# A nanobody against a BrnT family toxin, position by position

The starting design was a nanobody (VHH) that sat against a BrnT family toxin from Alphaproteobacteria, using its three complementarity-determining regions (CDRs) and one face of its framework. All structures and binding outcomes here were predicted by computation, and none came from an experiment.

Target sequence: MQIDYDHKKRDSNLEKHGVDFLVAALIFENTTLTKEDTRKDYGEQRFISLGSVDGDVYSVTHTERDGRIRIISAWKGGRKEHDEYQKHIAR

Starting design: QLQLVESGGGLVQAGGSLRLSCTASGSVDLMGWFRQGPGKEREFVASIDWEDGSTYYVDSVKGRFTISRDNAKNTLYLQMNSLKSEDTAVYYCAALPIRDQPFRPHWGKGTRVTVSS

Structure prediction before any mutation:
């Protein structure tokens, strides 16, 4: 399985959220809490994953197709995301 | 299997400079540097998009560190100037390989940087 991204989306995500996709990709080294993203009809199936990198929790929006993860956006999670993730991994 | 080999670490006095290198054995899409100081979590330092050359830096190193690449040598660099004691850490090279490689970011073994006062 490969991780890739759109280079223009990386630039916009850095501007908007201050999170590089290299950091976002690291969440997939560990357990993630993944939900389907149904906020809109994107014309493709999208997911939101919560995961931990070096003590911080991140949210990563991505697609999955043909064994590839394509990162769309990422941001650092707040207290709710941290608590939700910690509850998930405690199971 | 993508391999990353760092070099260039060492002991330097505050205010000094070092240049780190990381040579990749295969094709990469995104590369960067992380560091882990004594008793601290690993933290992001800087990254460069291998295709378009765009860079990003954590605020604490902006203006002092410069990330760059040499496509011909398949090598990532980190020029560190105006070094401070808080820059003391093991520096790790990380990369996302281009497709047809195993899923996961790849890491080097690290190179130690010690900044003495």
């Amino acid at each position: 399985m490969q991780i890739d991204y759109d280079h223009k989306k990386r630039d916009s995500n850095l501007e908007k959220h201050g999170v590089d996709f290299l950091v976002a990709a690291l969440i997939f080294e560990n357990t993630t809490l993944t939900k389907e993203d149904t906020r809109k009809d994107y014309g493709e199936q999208r997911f939101i994953s919560l995961g931990s990198v070096d003590g911080d929790v991140y949210s990563v929006t991505h697609t999955e197709r043909d064994g590839r993860i394509r990162i769309i956006s990422a941001w650092k999670g707040g207290r709710k995301e941290h608590d939700e993730y910690q509850k998930h991994i405690a199971r | 299997q993508l391999q990353l080999v760092e070099s260039g670490g060492g002991l330097v006095q505050a205010g000094g400079s070092l240049r780190l290198s990381c040579t990749a054995s295969g094709s990469v899409d995104l590369m960067g540097w992380f560091r882990q100081g004594p008793g601290k979590e690993r933290e992001f330092v800087a990254s460069i998009d291998w295709e378009d050359g765009s860079t990003y830096y954590v605020d604490s190193v902006k203006g002092r560190f410069t990330i760059s690449r040499d496509n011909a040598k398949n090598t990532l660099y980190l020029q560190m100037n105006s070094l401070k004691s808080e820059d003391t850490a093991v520096y790790y090279c990380a990369a996302l390989p281009i497709r047809d490689q195993p899923f996961r970011p790849h890491w080097g073994k690290g190179t130690r940087v010690t900044v003495s006062s």

Residues are numbered sequentially along each chain, not by an antibody scheme.

The binder's Leu30, Phe34, Phe44, Leu96, Pro105 and Trp107 covered a hydrophobic helical patch made of target Phe21, Leu22, Val23, Ala25 and Leu26. Beside it lay a polar region, where binder Ser47 hydrogen-bonded to target Arg10 and Asp20, and binder Asp49 to target Tyr5 and His7. CDR3 ran along the target's N-terminus, while framework Arg42 formed a salt bridge with target Asp54. Each variant was made from the best design so far, the incumbent, and compared with it.

## CDR3 and the target's N-terminus

F103G removed a CDR3 ring that had rested against target Met1, Gln2 and Ile3. The backbone of Phe103 had also hydrogen-bonded to that of Met1. The predicted verdict was beneficial, and the variant became the incumbent.

Gly103 only grazed target Met1 and Gln2, but binder Leu96 now reached target Ile3 and left Leu22. Farther away, binder Glu41 traded an unfavorable approach to target Asp54 for a hydrogen bond to the Gly55 backbone. Despite its contacts, the ring may have kept the loop from settling comfortably.

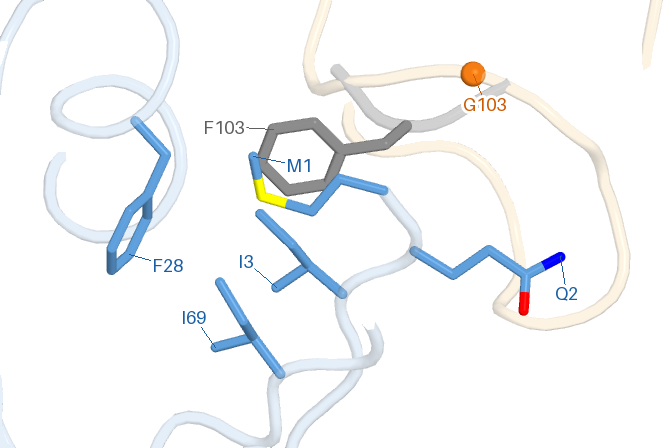
F103G, with the old side chain in gray, the new residue in orange, and target Met1, Gln2, Ile3, Phe28 and Ile69 in blue. The close-ups each come from a single predicted structure, whose polar contacts are dashed; the text follows the consensus of the predictions, so the two can differ.

D100Q put a neutral amide in place of a CDR3 aspartate that, in the incumbent, only brushed target Gln2. In predicted binding, variant and incumbent tied, so the change was not kept. Gln100 brushed the same residue. A few contacts shifted elsewhere, but the charge at this position apparently mattered little.

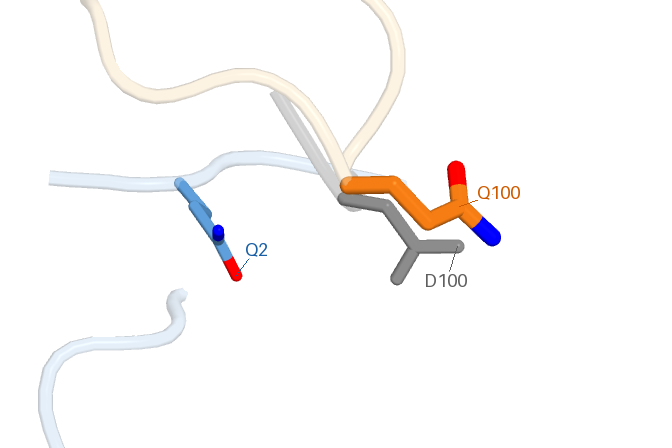
D100Q beside target Gln2.

R104G and P105L were made together near the end of CDR3. Arg104 had formed a salt bridge with target Glu29, and Pro105 had lain against target Ile3, Ala25, Leu26 and Glu29. The modelled effect on affinity was beneficial, and both changes were carried forward.

Gly104 made a backbone-to-backbone hydrogen bond with target Met1, while Leu105 and binder Arg42 leaned on target Leu26. Gaining a glycine and losing a proline both free the backbone, which may have allowed a fit worth more than the salt bridge. Neither change was made alone, so the gain belonged to the pair.

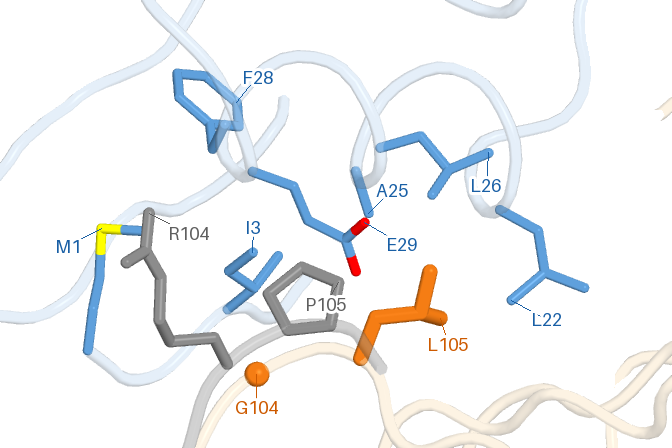
R104G and P105L with target Met1, Ile3, Ala25, Leu26 and Glu29.

## The base of CDR2

S47Y placed a tyrosine where the binder's serine had hydrogen-bonded to target Arg10 and Asp20. The change was predicted to weaken affinity greatly and was dropped. No reliable bound arrangement emerged, so new contacts could not be read. A serine hydroxyl can both donate and accept hydrogen bonds in very little space, and the ring probably did not fit there.

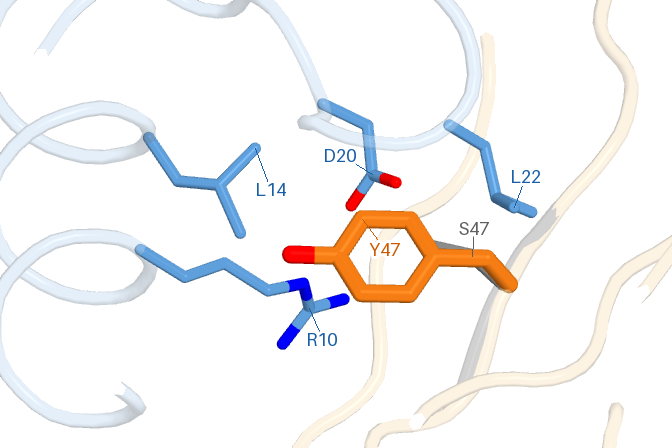
S47Y laid onto the earlier design's pose, with target Arg10, Leu14, Asp20 and Leu22.

## The middle of CDR3

Q101L gave a hydrophobic side chain to a binder residue whose backbone had hydrogen-bonded to target Gln2. The computed verdict was that it was inconsequential, and the incumbent stayed. Leu101 kept the bond, as might be expected of a contact made through the main chain.

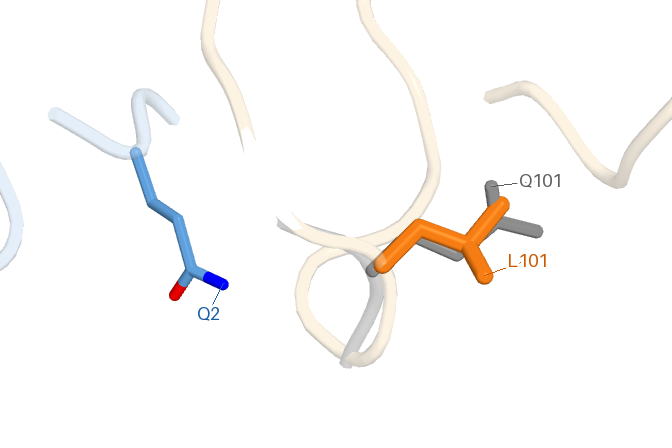
Q101L beside target Gln2.

R99N shortened and neutralized binder Arg99, which had also bonded to target Gln2 through its backbone. Against the incumbent, modelled binding came out even, and arginine was retained. Asn99 made the same bond, suggesting that the long, charged side chain had offered little net benefit.

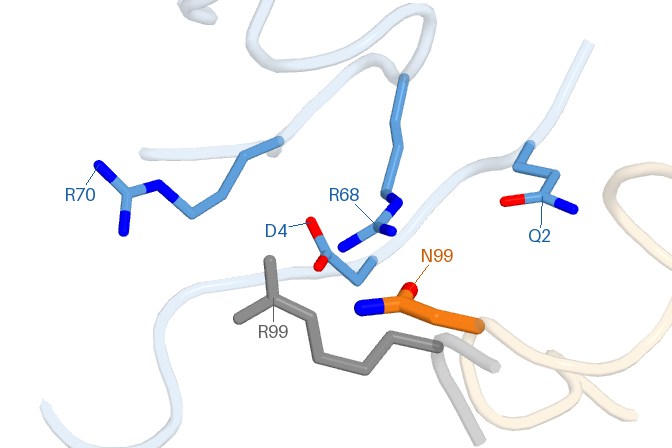
R99N with target Gln2, Asp4, Arg68 and Arg70.

R99K replaced the same arginine, with its backbone bond to target Gln2, while preserving the positive charge. No effect on affinity was expected from the prediction, and the incumbent stood. The backbone of Lys99 bonded to target Arg68 instead. With three side chains faring alike, the position seemed tolerant.

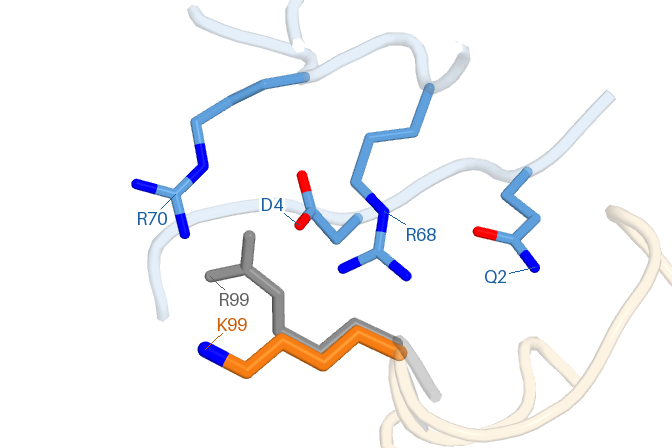
R99K with target Gln2, Asp4, Arg68 and Arg70.

## CDR1 and CDR2 around target Arg10

D49S substituted serine for the CDR2 aspartate that had hydrogen-bonded to target Tyr5 and His7 and rested against the histidine. It weakened predicted affinity and was set aside. Ser49 held on to His7 but lost Tyr5, and binder Arg42 and Phe44 lost contact with target Leu26 and Asp20, respectively. A short, neutral hydroxyl probably could not serve both partners as the carboxylate had.

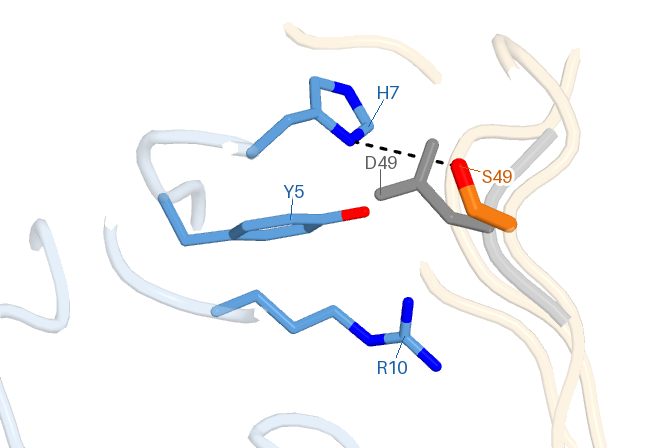
D49S with target Tyr5, His7 and Arg10.

L30I and Q101N came as a pair. In CDR1, Leu30 had nestled among target Tyr5, Arg10, Phe21 and Leu22, while the backbone of binder Gln101 had bonded to target Gln2. The predicted verdict was strongly detrimental, and neither change was kept.

The variant could not be placed on the target with confidence. Since position 101 had tolerated leucine, suspicion fell on L30I: isoleucine branches closer to the backbone and might fit the same hollow poorly. The pairing left that unproven.

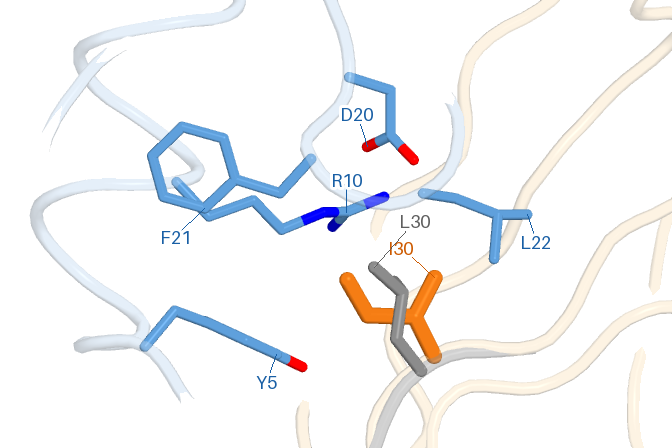
L30I among target Tyr5, Arg10, Asp20, Phe21 and Leu22.

S47E introduced a carboxylate where the binder's serine had linked target Arg10 and Asp20. In computed binding, the advantage went to the incumbent by a wide margin. No trustworthy complex was obtained. Glutamate could in principle pair with the arginine, but it would also bring extra length and a negative charge toward the aspartate. As with tyrosine, crowding was a plausible cause.

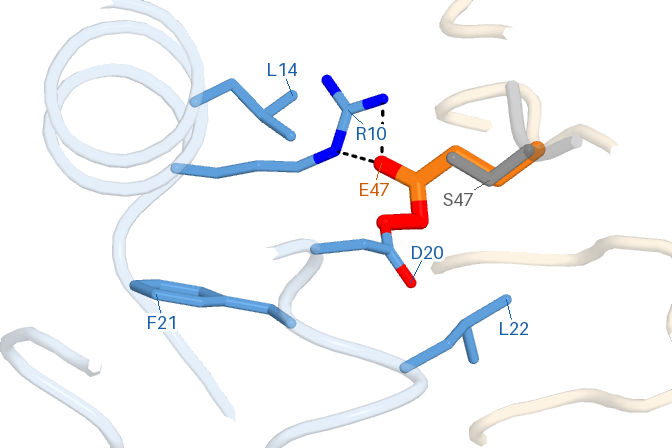
S47E with target Arg10, Leu14, Asp20, Phe21 and Leu22.

## Along the target's N-terminal segment

G104Q added a side chain to the CDR3 glycine whose backbone had paired with that of target Met1. The expected effect on affinity was severely detrimental, so glycine stayed. Gln104 lost that bond and merely skimmed Met1. Binder Arg42 also left target Leu26, and binder Arg99 lost its bond to target Gln2. This arrangement of the loop probably needed either the small size of glycine or its unusual range of backbone angles.

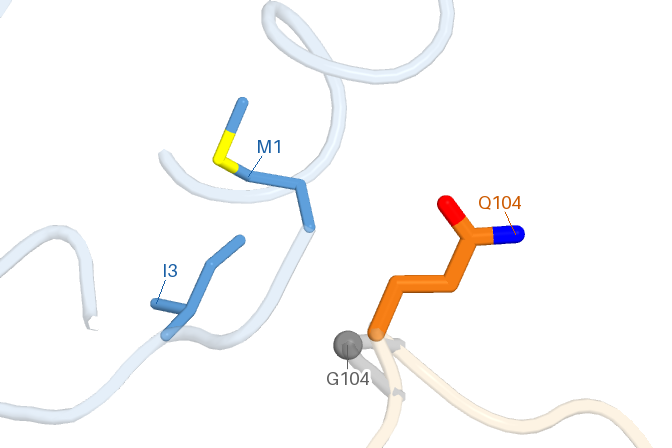
G104Q with target Met1 and Ile3.

D49N turned the binder carboxylate that had bonded to target Tyr5 and His7 into an amide of nearly the same shape. It sharply weakened modelled affinity and was rejected. Asn49 made only glancing contact with target Tyr5, His7 and Arg10, and binder Glu51 lost its own hold on His7.

Asparagine removes the charge and turns one hydrogen-bond acceptor into a donor. Together with D49S, this suggested that the site favored the carboxylate itself. Serine may have cost less because it preserved a bond to the histidine.

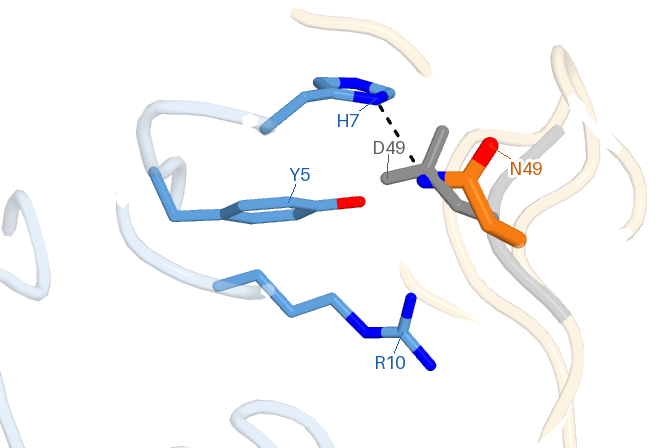
D49N with target Tyr5, His7 and Arg10.

D29W and S47K were combined. Binder Asp29 had lain against target Tyr5 and bonded to it through the backbone, and binder Ser47 had bridged target Arg10 and Asp20. The computed verdict was heavily detrimental, and both changes were discarded.

There was no dependable bound structure to inspect. Lysine may have crowded the site and repelled target Arg10, consistent with the other long side chains tried at position 47, but the tryptophan's share could not be separated.

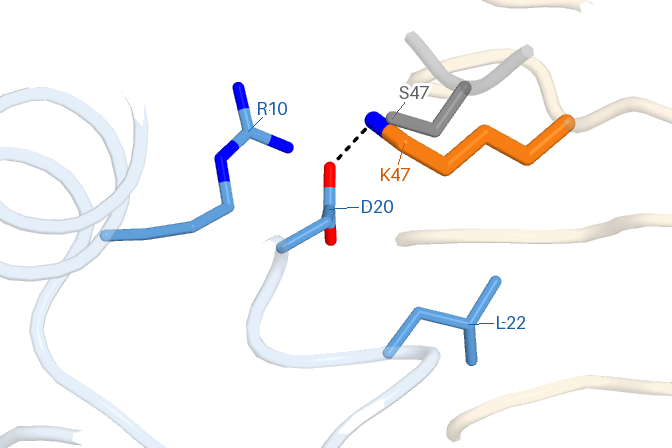
S47K with target Arg10, Asp20 and Leu22.

## The flanks of CDR3

L96Y enlarged a binder leucine that, in the incumbent, sat against target Ile3, Tyr5 and Ala25. Predicted binding overwhelmingly favored the incumbent, which remained. The variant found no convincing placement on the target. A largely nonpolar recess that suited leucine may have had no room for a rigid ring tipped with a hydroxyl.

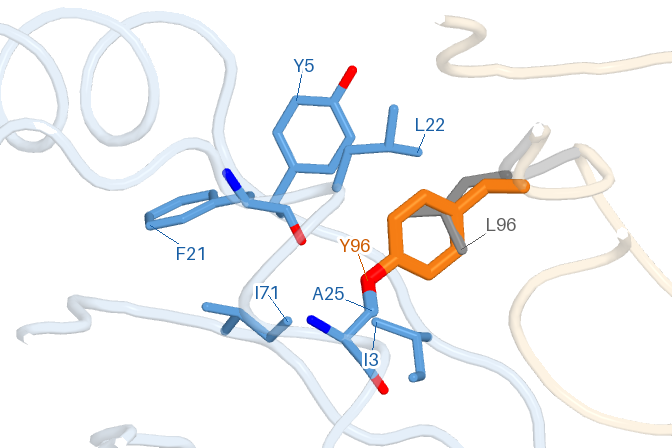
L96Y among target Ile3, Tyr5, Phe21, Leu22, Ala25 and Ile71.

G103V put a branched side chain on the binder glycine that had lightly touched target Met1 and Gln2. The effect on predicted affinity was detrimental, and glycine was retained. Val103 grazed only Met1. That small difference hardly explained the loss, though glycine's advantage over both valine and phenylalanine pointed to a need for flexibility or space.

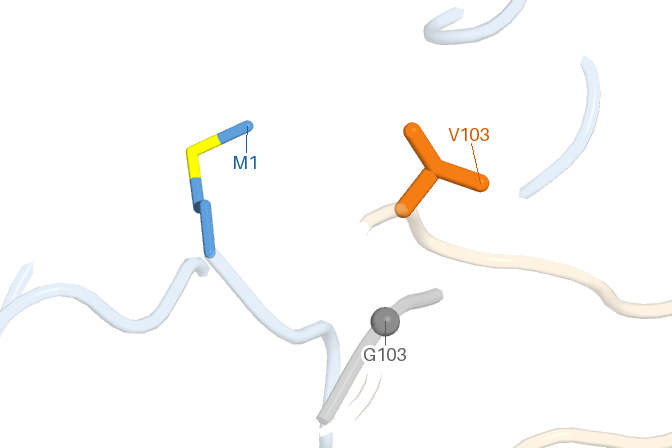
G103V beside target Met1.

I98G removed a hydrophobic CDR3 side chain that had made only faint contact with target Gln2. It improved predicted affinity, and the variant became the incumbent. Gly98 had no persistent contact with the target, and the one gain lay in CDR2, where the backbone of binder Ser54 bonded to target Arg10. The local contacts did not explain the result, although the loop may have relaxed without the isoleucine.

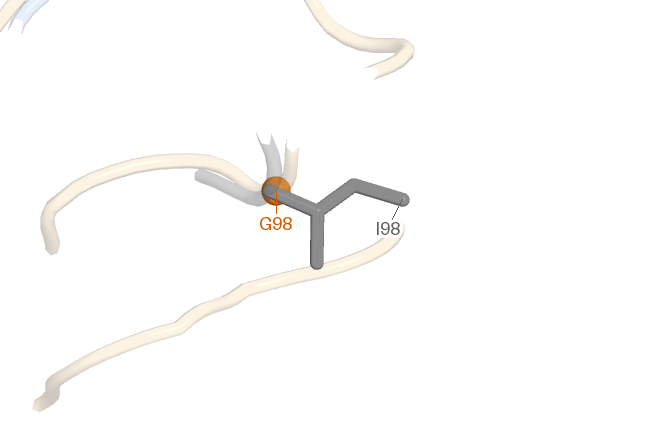
I98G, with no target residue close enough to be drawn.

## The whole interface

The best design overall carried I98G, F103G, R104G and P105L, all in CDR3. It ranked far above the start in predicted binding, and its interface was modelled with confidence.

Final design: QLQLVESGGGLVQAGGSLRLSCTASGSVDLMGWFRQGPGKEREFVASIDWEDGSTYYVDSVKGRFTISRDNAKNTLYLQMNSLKSEDTAVYYCAALPGRDQPGGLHWGKGTRVTVSS

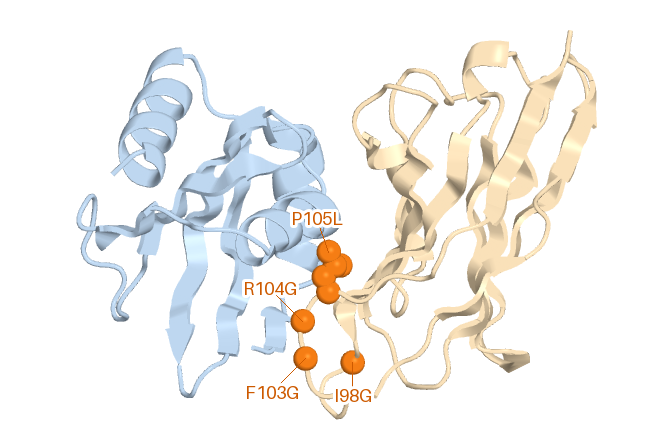
The final complex, with the target in pale blue, the binder in pale orange, and side chains that differ from the start as orange spheres.

The predictions favored a binder that covered the target's hydrophobic patch with closely fitting nonpolar side chains: leucines at 30, 96 and 105, supported by Phe34, Phe44 and Trp107, which were never varied. In the polar region, they favored a small hydroxyl at binder position 47, between target Arg10 and Asp20, and an aspartate at 49, facing target Tyr5 and His7. In CDR3 they favored glycine at 98, 103 and 104, with the backbone at 104 bonding to target Met1. Binder positions 99, 100 and 101 were indifferent to the single changes tried.

The predictions argued against long or bulky side chains at 47, neutral replacements at 49, tyrosine at 96 and added bulk at 103 or 104. Less certainly, they also argued against isoleucine at 30.